Client: Which surface of the target does this antibody Fv cover?

Consultant: It covers a largely helical patch of dynein light chain Tctex-type 1, with an acidic stretch near the N-terminus and a short neighboring loop. All structures and binding effects here are computed, not measured.

Client: Here is the target sequence: MDFVETGEEFLLEDVDTTIKSAIGSVLNDAVFNASKVNDWSNNIISSGLKGLQSLNRPFKYVLTVIIMQKNGAGLTTAVSTFWDATKDGLCKVTWENASMHCIVTVYGVSLNLDSPSETD

And the starting design: VH: QVQLVQSGAELKKPGSSVKVSCKASGYTFTRYDMNWVKQAPGQGLEWIGRILVLSGRAHYNQDFKDKATLTVDKSTNTAYMELSSLRSEDTAVYYCARLRRLAFVDWGQGTLVTVSS VL: DIQMTQSPSTLSASVGDRVTITCKASENITILLSWYQQKPGKAPKLLIYGASILQTGVPSRFSGSGSGTDFTLTISSLQPDDFATYYCGQSLRDTFTFGQGTKVEVK

A model of the two together, with the target as the first chain:
């Protein structure tokens, strides 16, 4: 089970949908191709950041992208953060087609740093 | 159970203003955008704008930025839309709607605003 | 703005018919399309989001397909409750836009 911490305005469902759209716009029905994955990764990040910007939420975003061929190998990823969990947010988005997996992790760092946390 | 309950119908004169309310219950009000949609008689749906409830920042359809003002009252879980300088073209049913998964999942019952001389 | 064009504007059908409504976007919106049903005097009701994902509580006779610019809503066997107006809506940009509507009426 993916554990996801989220700040007040970091809406996981909207972020997830936005990123799935970005991945699909680049990969769609493409077959894994090692010579193209760097371009695909850059295009996914660019499209994803543009989509996140259009949500009009007060965040700085960091995206990481993994593209993995479906060949039976296992993969695990883990994330740990030291931040304000009441303001900052994290979303791990998984996507797949017939030949590959794509995992995009979105980190949203709140621009509302002027407000003190009520939980210290 | 999510509910969006809107204020009652309004009959207004041209040049006046109206403020429509939308009281939310059944979910954490501050975690979702509130949106407003216009439907003129016999016409389709037109998005007016959205407000990020926690921050109070609003984003408008360009066609409505000089017409509509969106606000919220977090203490009462209520969103508001004010329409200014009313004209007959503003006669419509106005809906509030909650955005989830980039779709309008929950809708208020609608508020008929009638503008007549 | 991204314009959404529905076809047909009006459709006459009988109970049991297979009904197909199309929606075209003026630019690539990927899968960021939703379908709504509206009956007279009622608020719209979400049927489909993400082009093809059925909203909870919506009967399985409804389905959506497509990506990019061309999308389809299908009702596999029309029921009396399905006579209504249907709208598509796009959510790619921070300005959301709807199709002009398709009225499904009794033949």
């Amino acid at each position: 089970m993916d554990f996801v911490e989220t700040g007040e305005e970091f809406l996981l469902e909207d972020v997830d949908t936005t990123i799935k759209s970005a991945i699909g716009s680049v990969l769609n029905d493409a077959v894994f191709n090692a010579s193209k994955v760097n371009d695909w990764s850059n295009n996914i990040i660019s499209s994803g950041l543009k989509g996140l910007q259009s949500l009009n939420r007060p965040f700085k975003y960091v995206l990481t992208v993994i593209i993995m061929q479906k060949n039976g190998a296992g993969l695990t990823t883990a994330v740990s953060t030291f931040w304000d969990a009441t303001k900052d947010g994290l979303c791990k988005v998984t996507w797949e087609n017939a030949s590959m997996h794509c995992i995009v992790t979105v980190y949203g760092v709140s621009l509302n740093l002027d407000s003190p946390s009520e939980t210290d | 159970q999510v509910q969006l309950v809107q204020s009652g119908a309004e009959l207004k004169k041209p040049g006046s203003s109206v403020k429509v309310s939308c009281k939310a219950s059944g979910y954490t009000f501050t975690r979702y955008d509130m949106n407003w949609v216009k439907q003129a008689p016999g016409q389709g749906l037109e998005w007016i704008g959205r407000i990020l409830v926690l921050s109070g920042r609003a984003h408008y359809n360009q066609d409505f930025k000089d017409k509509a003002t969106l606000t919220v009252d977090k203490s009462t879980n209520t969103a508001y839309m004010e329409l200014s300088s009313l004209r007959s073209e503003d006669t419509a049913v106005y809906y509030c709607a909650r955005l989830r998964r980039l779709a309008f999942v929950d809708w208020g019952q609608g508020t008929l605003v009638t503008v007549s001389s | 703005d991204i314009q959404m064009t529905q076809s047909p504007s009006t459709l006459s059908a009988s109970v049991g018919d297979r009904v197909t409504i199309t929606c075209k976007a003026s630019e690539n919106i990927t899968i960021l399309l939703s379908w709504y049903q509206q009956k007279p005097g009622k608020a719209p009701k979400l049927l489909i989001y993400g082009a093809s994902i059925l909203q909870t509580g919506v009967p399985s006779r409804f389905s959506g397909s497509g990506s990019g610019t061309d999308f389809t809503l299908t009702i596999s066997s029309l029921q009396p409750d399905d006579f209504a107006t249907y709208y598509c809506g796009q959510s790619l940009r921070d300005t959301f836009t709807f199709g002009q509507g398709t009225k499904v009426e009794v033949k």

Numbering is sequential along each chain, with no antibody scheme, and VH or VL marks binder residues. Does VH Tyr32Phe/Leu54Glu/Arg57Asn leave affinity intact?

Consultant: No, predicted affinity drops, so the starting design remains our baseline, the best so far. VH Leu54 originally rests against target Glu9, while VH Tyr32 and Arg57 only graze the target. The variant has no reliable pose. A glutamate beside target Glu9 may be repelled, but the substitutions are not separated.

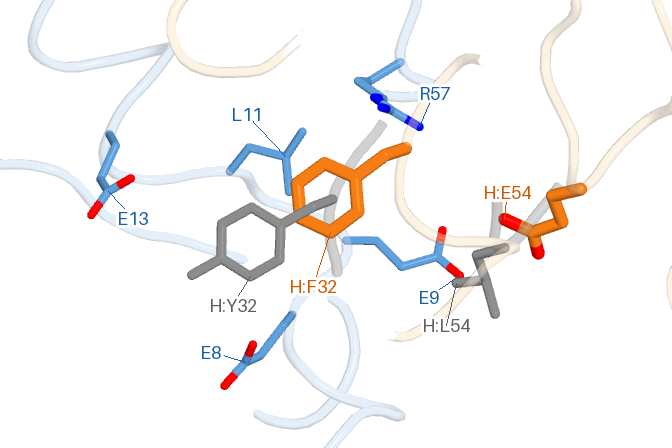
VH Leu54Glu/Tyr32Phe near target Glu9, Leu11 and Glu13, with old side chains gray, new ones orange and target residues blue. The close-ups each come from a single predicted structure, whose polar contacts are dashed; some don't hold up in repeat predictions, and the text doesn't count them.

Client: Could you check whether VH Arg31Met/Leu54Tyr/His59Glu gives the target a stronger partner than the baseline?

Consultant: The prediction is a weaker one. In the baseline, VH Arg31 skims the target's N-terminal loop, VH Leu54 meets target Glu9, and VH His59 lies against target Asn56. The variant cannot be placed with confidence, so the cause stays open.

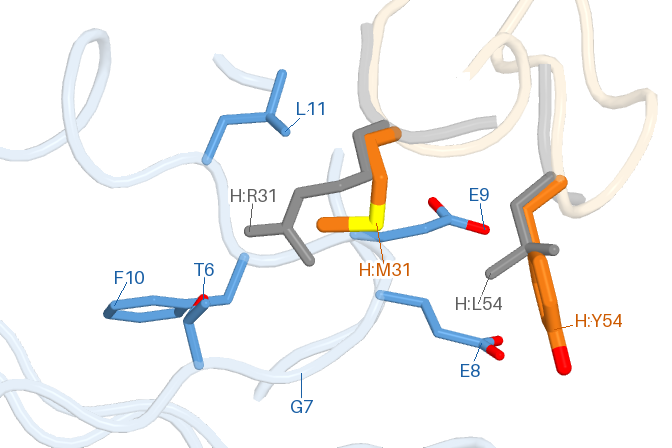
VH Arg31Met/Leu54Tyr laid onto the baseline pose, beside target Thr6 through Leu11.

Client: How does VH Arg50Thr change affinity?

Consultant: It probably lowers it, by the prediction. VH Arg50 hydrogen-bonds to the backbone of target Ser54 and Leu55 and leans on the latter. Threonine is presumably too short to reach them, though no dependable pose shows this.

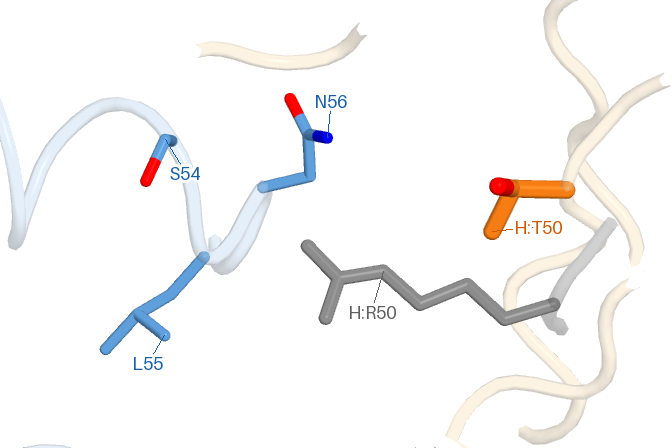
VH Arg50Thr near target Ser54, Leu55 and Asn56.

Client: Is affinity intact after VH Ser55Tyr/His59Leu with VL Leu32Gln?

Consultant: No, computed affinity falls. The baseline has a backbone hydrogen bond from VH Ser55 to target Glu9, with VH His59 against target Asn56 and VL Leu32 against target Ser21. Where the replacements sit is uncertain, and none can be blamed alone.

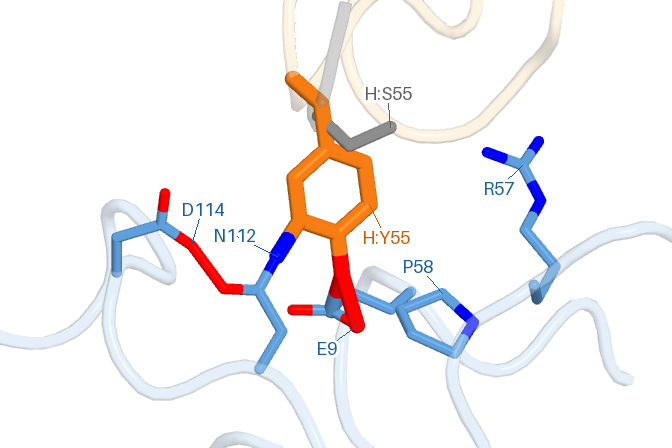
VH Ser55Tyr near target Glu9, Arg57 and Pro58.

Client: Does VH Arg101Ala make a stronger partner?

Consultant: Yes, a stronger one is predicted, and it becomes the baseline. This CDR-H3 position gives up its salt bridge and packing with target Glu13 but keeps its backbone hydrogen bond to target Asp14. VH Arg100 now settles against target Glu13 and VH Leu102 gains a backbone hydrogen bond to target Asp14, while VH Arg50 loses its bond to target Ser54. Removing one of two adjacent arginines may let the loop seat better.

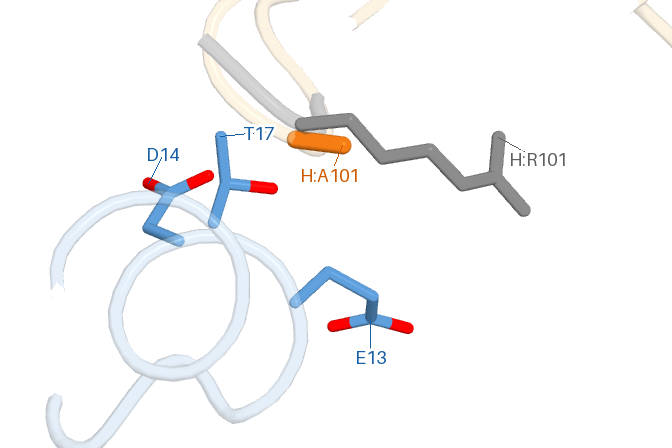
VH Arg101Ala near target Glu13, Asp14 and Thr17.

Client: Does VL Asp94Glu leave affinity intact?

Consultant: No, predicted affinity drops sharply. VL Asp94, in CDR-L3, hydrogen-bonds to target Asn56, and the variant finds no convincing pose. The charge is unchanged, so the extra length may be what this baseline cannot accommodate.

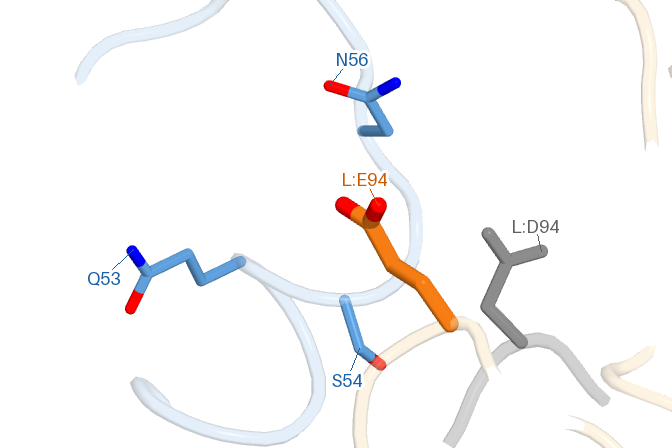
VL Asp94Glu near target Gln53, Ser54 and Asn56.

Client: Is affinity preserved with VH Leu52Phe/Ala101Pro and VL Asp94Glu?

Consultant: No, it is computed to be far lower, with no settled pose. VH Leu52 normally lies against target Arg57. Proline lacks an amide hydrogen, which could break the backbone bond from VH Ala101 to target Asp14. However, VL Asp94Glu is already very costly alone.

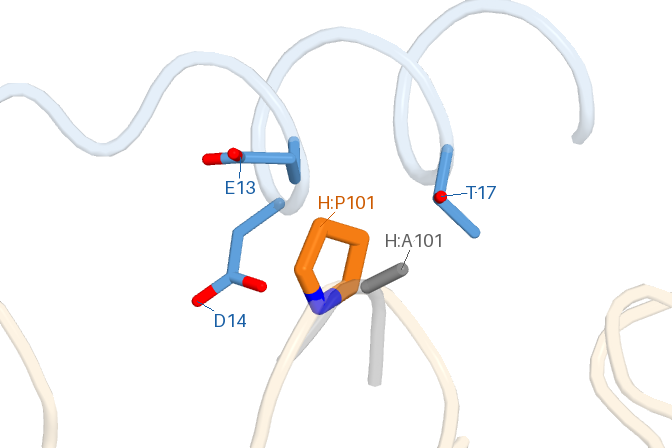
VH Ala101Pro laid onto the baseline pose, beside target Glu13, Asp14 and Thr17.

Client: Would VH Leu99Arg give the target a stronger partner?

Consultant: No, a much weaker one is predicted. VH Leu99, in CDR-H3, only brushes target Asp14. An arginine near that carboxylate sounds attractive, yet no trustworthy pose emerges. The long, charged side chain may not fit this baseline's arrangement.

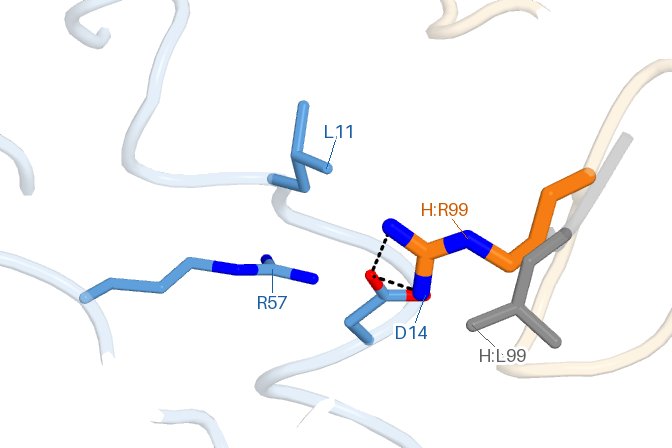
VH Leu99Arg near target Leu11, Asp14 and Arg57.

Client: How does VH Arg31Thr with VL Thr30Asp/Leu32Met change affinity?

Consultant: It is expected to lower it greatly. VH Arg31 here hydrogen-bonds to the backbone of target Gly7 and Phe10. In CDR-L1, VL Thr30 hydrogen-bonds to target Ser21, which VL Leu32 also touches. Disturbing both regions may be too much, but the variant's placement is unresolved.

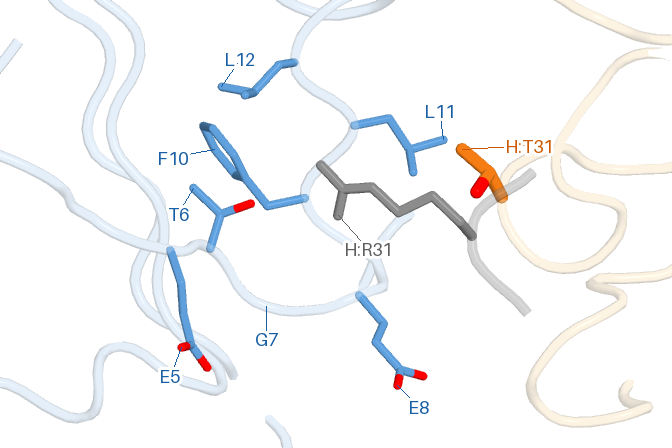
VH Arg31Thr near target Gly7, Glu8, Phe10 and Leu11.

Client: Does VH Arg50Leu leave affinity intact?

Consultant: No, modelled affinity falls steeply, and the pose is unreliable. Leucine removes a positive charge close to target Arg57, but also the hydrogen bond to the backbone of target Leu55. Together with the threonine result, this suggests that a long hydrogen-bond donor is worth more than relief from repulsion.

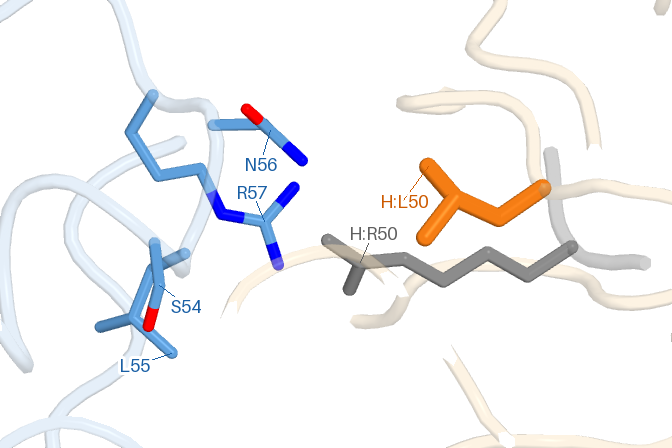
VH Arg50Leu near target Ser54 through Arg57.

Client: Could you check whether VH His59Asn/Ala101Arg with VL Asp94Tyr makes a stronger partner?

Consultant: It is predicted to make a far weaker one. It replaces VH His59 and VL Asp94, both in contact with target Asn56, and restores the arginine whose removal helps. Any of these could matter, and there is no firm pose to consult.

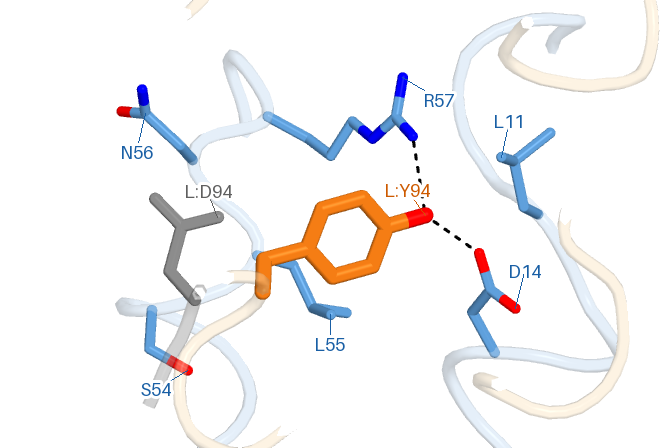
VL Asp94Tyr near target Ser54, Leu55, Asn56 and Arg57.

Client: What does VH Tyr32Ala/Leu54Phe with VL Ile31Phe do to affinity?

Consultant: It is predicted to raise it greatly, and this variant becomes the baseline. Where VL Ile31 meets only target Ser21, phenylalanine spreads over target Ser21, Ala22, Ser25 and Ser47, small side chains that plausibly leave room for a ring. VH Phe54 covers target Glu8 and Glu9 as leucine does. VH Ala32 grazes target Arg57, whereas tyrosine skims target Leu11 and Glu13.

The pose also shifts. VH Arg100 gains packing and a salt bridge with target Asp14, and VH His59 hydrogen-bonds to target Asn56. VH Leu102 lets go of target Asp14 and Thr17, and VL Thr30 loses its bond to target Ser21. The credit belongs to the combination.

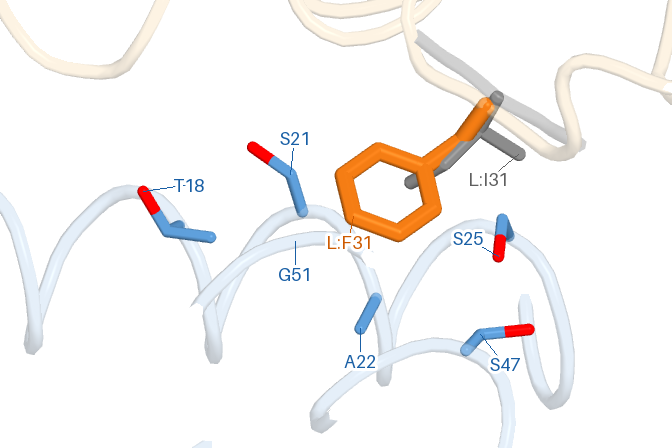
VL Ile31Phe near target Ser21, Ala22, Ser25 and Ser47, with the earlier binder laid onto the variant's pose.

Client: Is affinity intact after VH Asp33Ile with VL Tyr49Lys/Gly50Asn?

Consultant: No, computed affinity drops heavily. The salt bridge from VH Asp33 to target Arg57 becomes mere packing. Framework residue VL Tyr49 rests on target Thr17, whereas lysine finds no lasting contact and VL Asn50 only brushes that threonine. Other contacts with target Ser21, Gly51 and Asn56 also disappear. The lost charge pair and aromatic packing are both plausible causes.

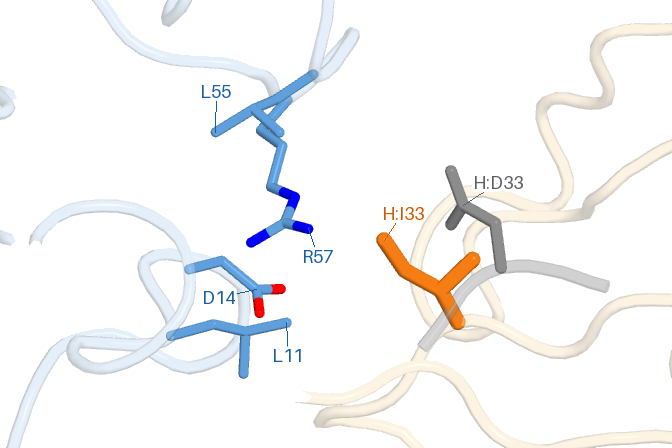
VH Asp33Ile near target Leu11, Asp14, Leu55 and Arg57.

Client: Does VH Leu99Arg/Ala101Tyr with VL Arg93Met give the target a stronger partner?

Consultant: Yes, a stronger one is predicted, and it is carried forward as the baseline. VH Leu99 has no steady contact, but arginine lies against target Leu55 and hydrogen-bonds to target Asn56 and the backbone of Ser54 and Leu55. VH Tyr101 keeps the backbone bond to target Asp14, hydrogen-bonds to target Glu13, and covers both along with Thr17. VL Met93 retains a backbone bond to target Ser54, adds one to target Asn56 and rests on target Gln53.

Elsewhere, VH Arg50 moves its hydrogen bond from target Leu55 to Asn56, replacing that of VH His59. Since VH Leu99Arg alone does so badly on an earlier baseline, its fit probably depends on the shifted pose or the accompanying substitutions.

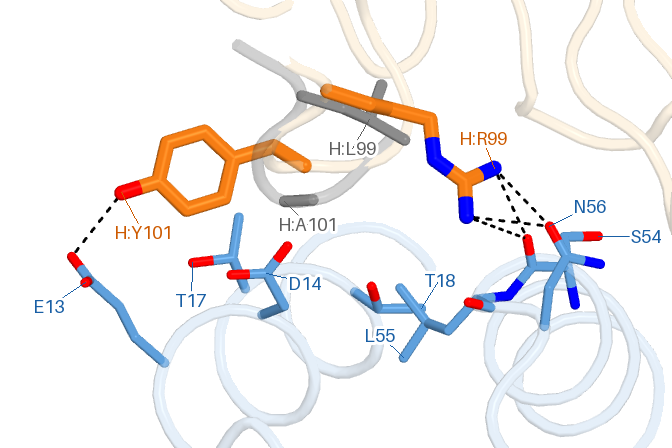
VH Ala101Tyr/Leu99Arg near target Glu13, Asp14, Thr17, Ser54, Leu55 and Asn56.

Client: How does VH Leu102Met change affinity?

Consultant: It probably lowers it, as modelled. VH Leu102 nestles against target Gly51, Ser54 and Leu55, while methionine turns to target Thr18. VH Arg50 also loses its bond to target Asn56. Compact, branched leucine seems to suit its niche better.

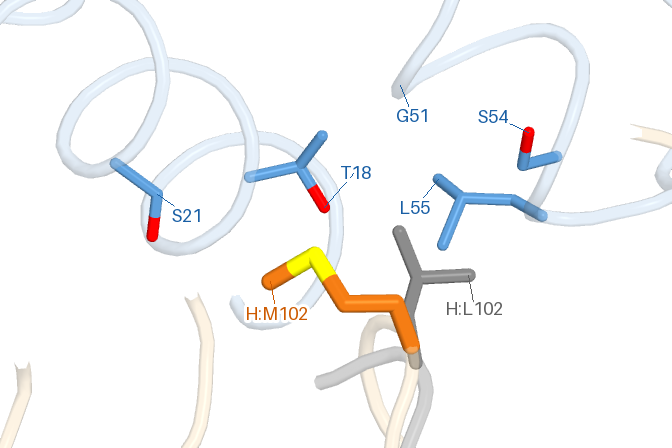
VH Leu102Met near target Thr18, Gly51, Ser54 and Leu55.

Client: Does VH Leu102Phe leave affinity intact?

Consultant: No, predicted affinity drops. The ring likewise leaves that niche for target Thr18, and VH Tyr101 loses its packing against target Glu13. As with methionine, VL Ile53 gains contact with target Ser21, apparently too little to compensate. Hydrophobicity without the matching shape seems insufficient.

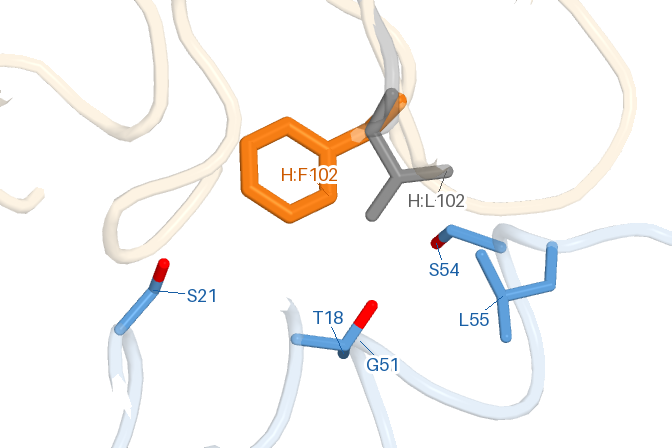
VH Leu102Phe near target Thr18, Ser21, Gly51 and Leu55.

Client: Would VL Asp94Gln make a stronger partner?

Consultant: No, a roughly equivalent one is predicted, so the baseline keeps aspartate. Either side chain only grazes target Asn56. The earlier hydrogen bond is absent from this baseline, which may explain why glutamine is tolerated here although similarly sized glutamate is costly in the earlier setting.

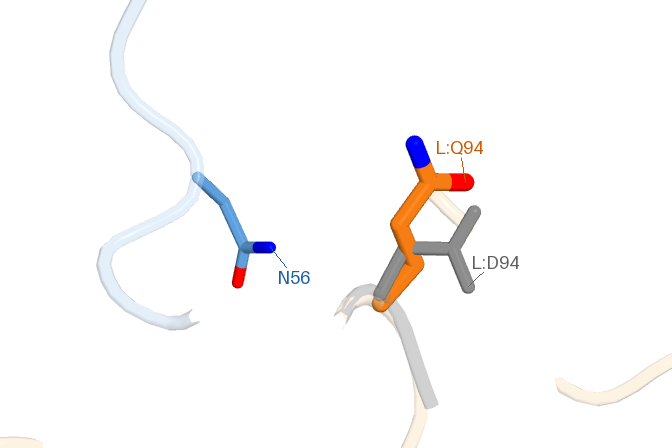
VL Asp94Gln near target Asn56.

Client: Which design comes out best overall?

Consultant: The one carrying VH Tyr32Ala/Leu54Phe/Leu99Arg/Arg101Tyr and VL Ile31Phe/Arg93Met. It is predicted to bind far better than the start, with a confidently modelled interface.

Its sequence is: VH: QVQLVQSGAELKKPGSSVKVSCKASGYTFTRADMNWVKQAPGQGLEWIGRILVFSGRAHYNQDFKDKATLTVDKSTNTAYMELSSLRSEDTAVYYCARRRYLAFVDWGQGTLVTVSS VL: DIQMTQSPSTLSASVGDRVTITCKASENITFLLSWYQQKPGKAPKLLIYGASILQTGVPSRFSGSGSGTDFTLTISSLQPDDFATYYCGQSLMDTFTFGQGTKVEVK

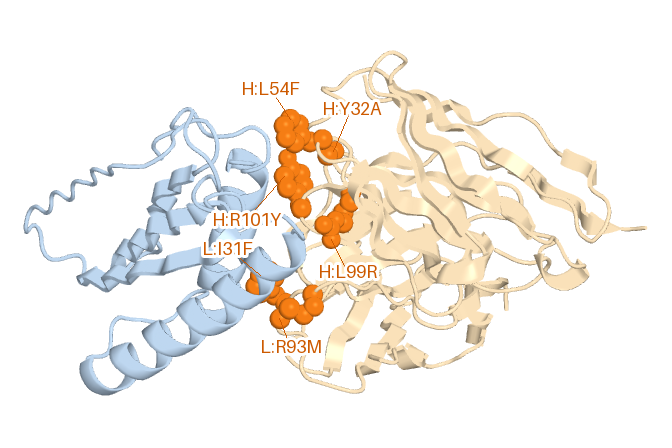
The whole final complex, with the target pale blue, the binder pale orange and side chains that differ from the start as orange spheres.

Client: What does this target want from a binder?

Consultant: The predictions favor a CDR-H3 that spans two regions. At acidic target Glu13 and Asp14, they favor salt bridges from VH Arg100, with a hydrogen-bonding ring at VH 101. Around target Ser54 to Asn56, they favor long donors at VH 50 and 99, backbone bonds from VL 93, and leucine at VH 102 against target Gly51 and Leu55. Aromatic residues extend the interface: VL Phe31 over target Ser21, Ala22 and Ser47, VL Tyr49 on target Thr17, and VH Phe54 on target Glu8 and Glu9. Several of these are supported only in combination.

The predictions disfavor shortening VH Arg50, replacing VH Leu102 with methionine or phenylalanine, and losing VH Asp33 and VL Tyr49 together. In the earlier pose, they also disfavor lengthening VL Asp94 and placing arginine at VH 99 or 101. Even beside an acidic surface, positive charge appears to help only where the pose gives it a suitable partner.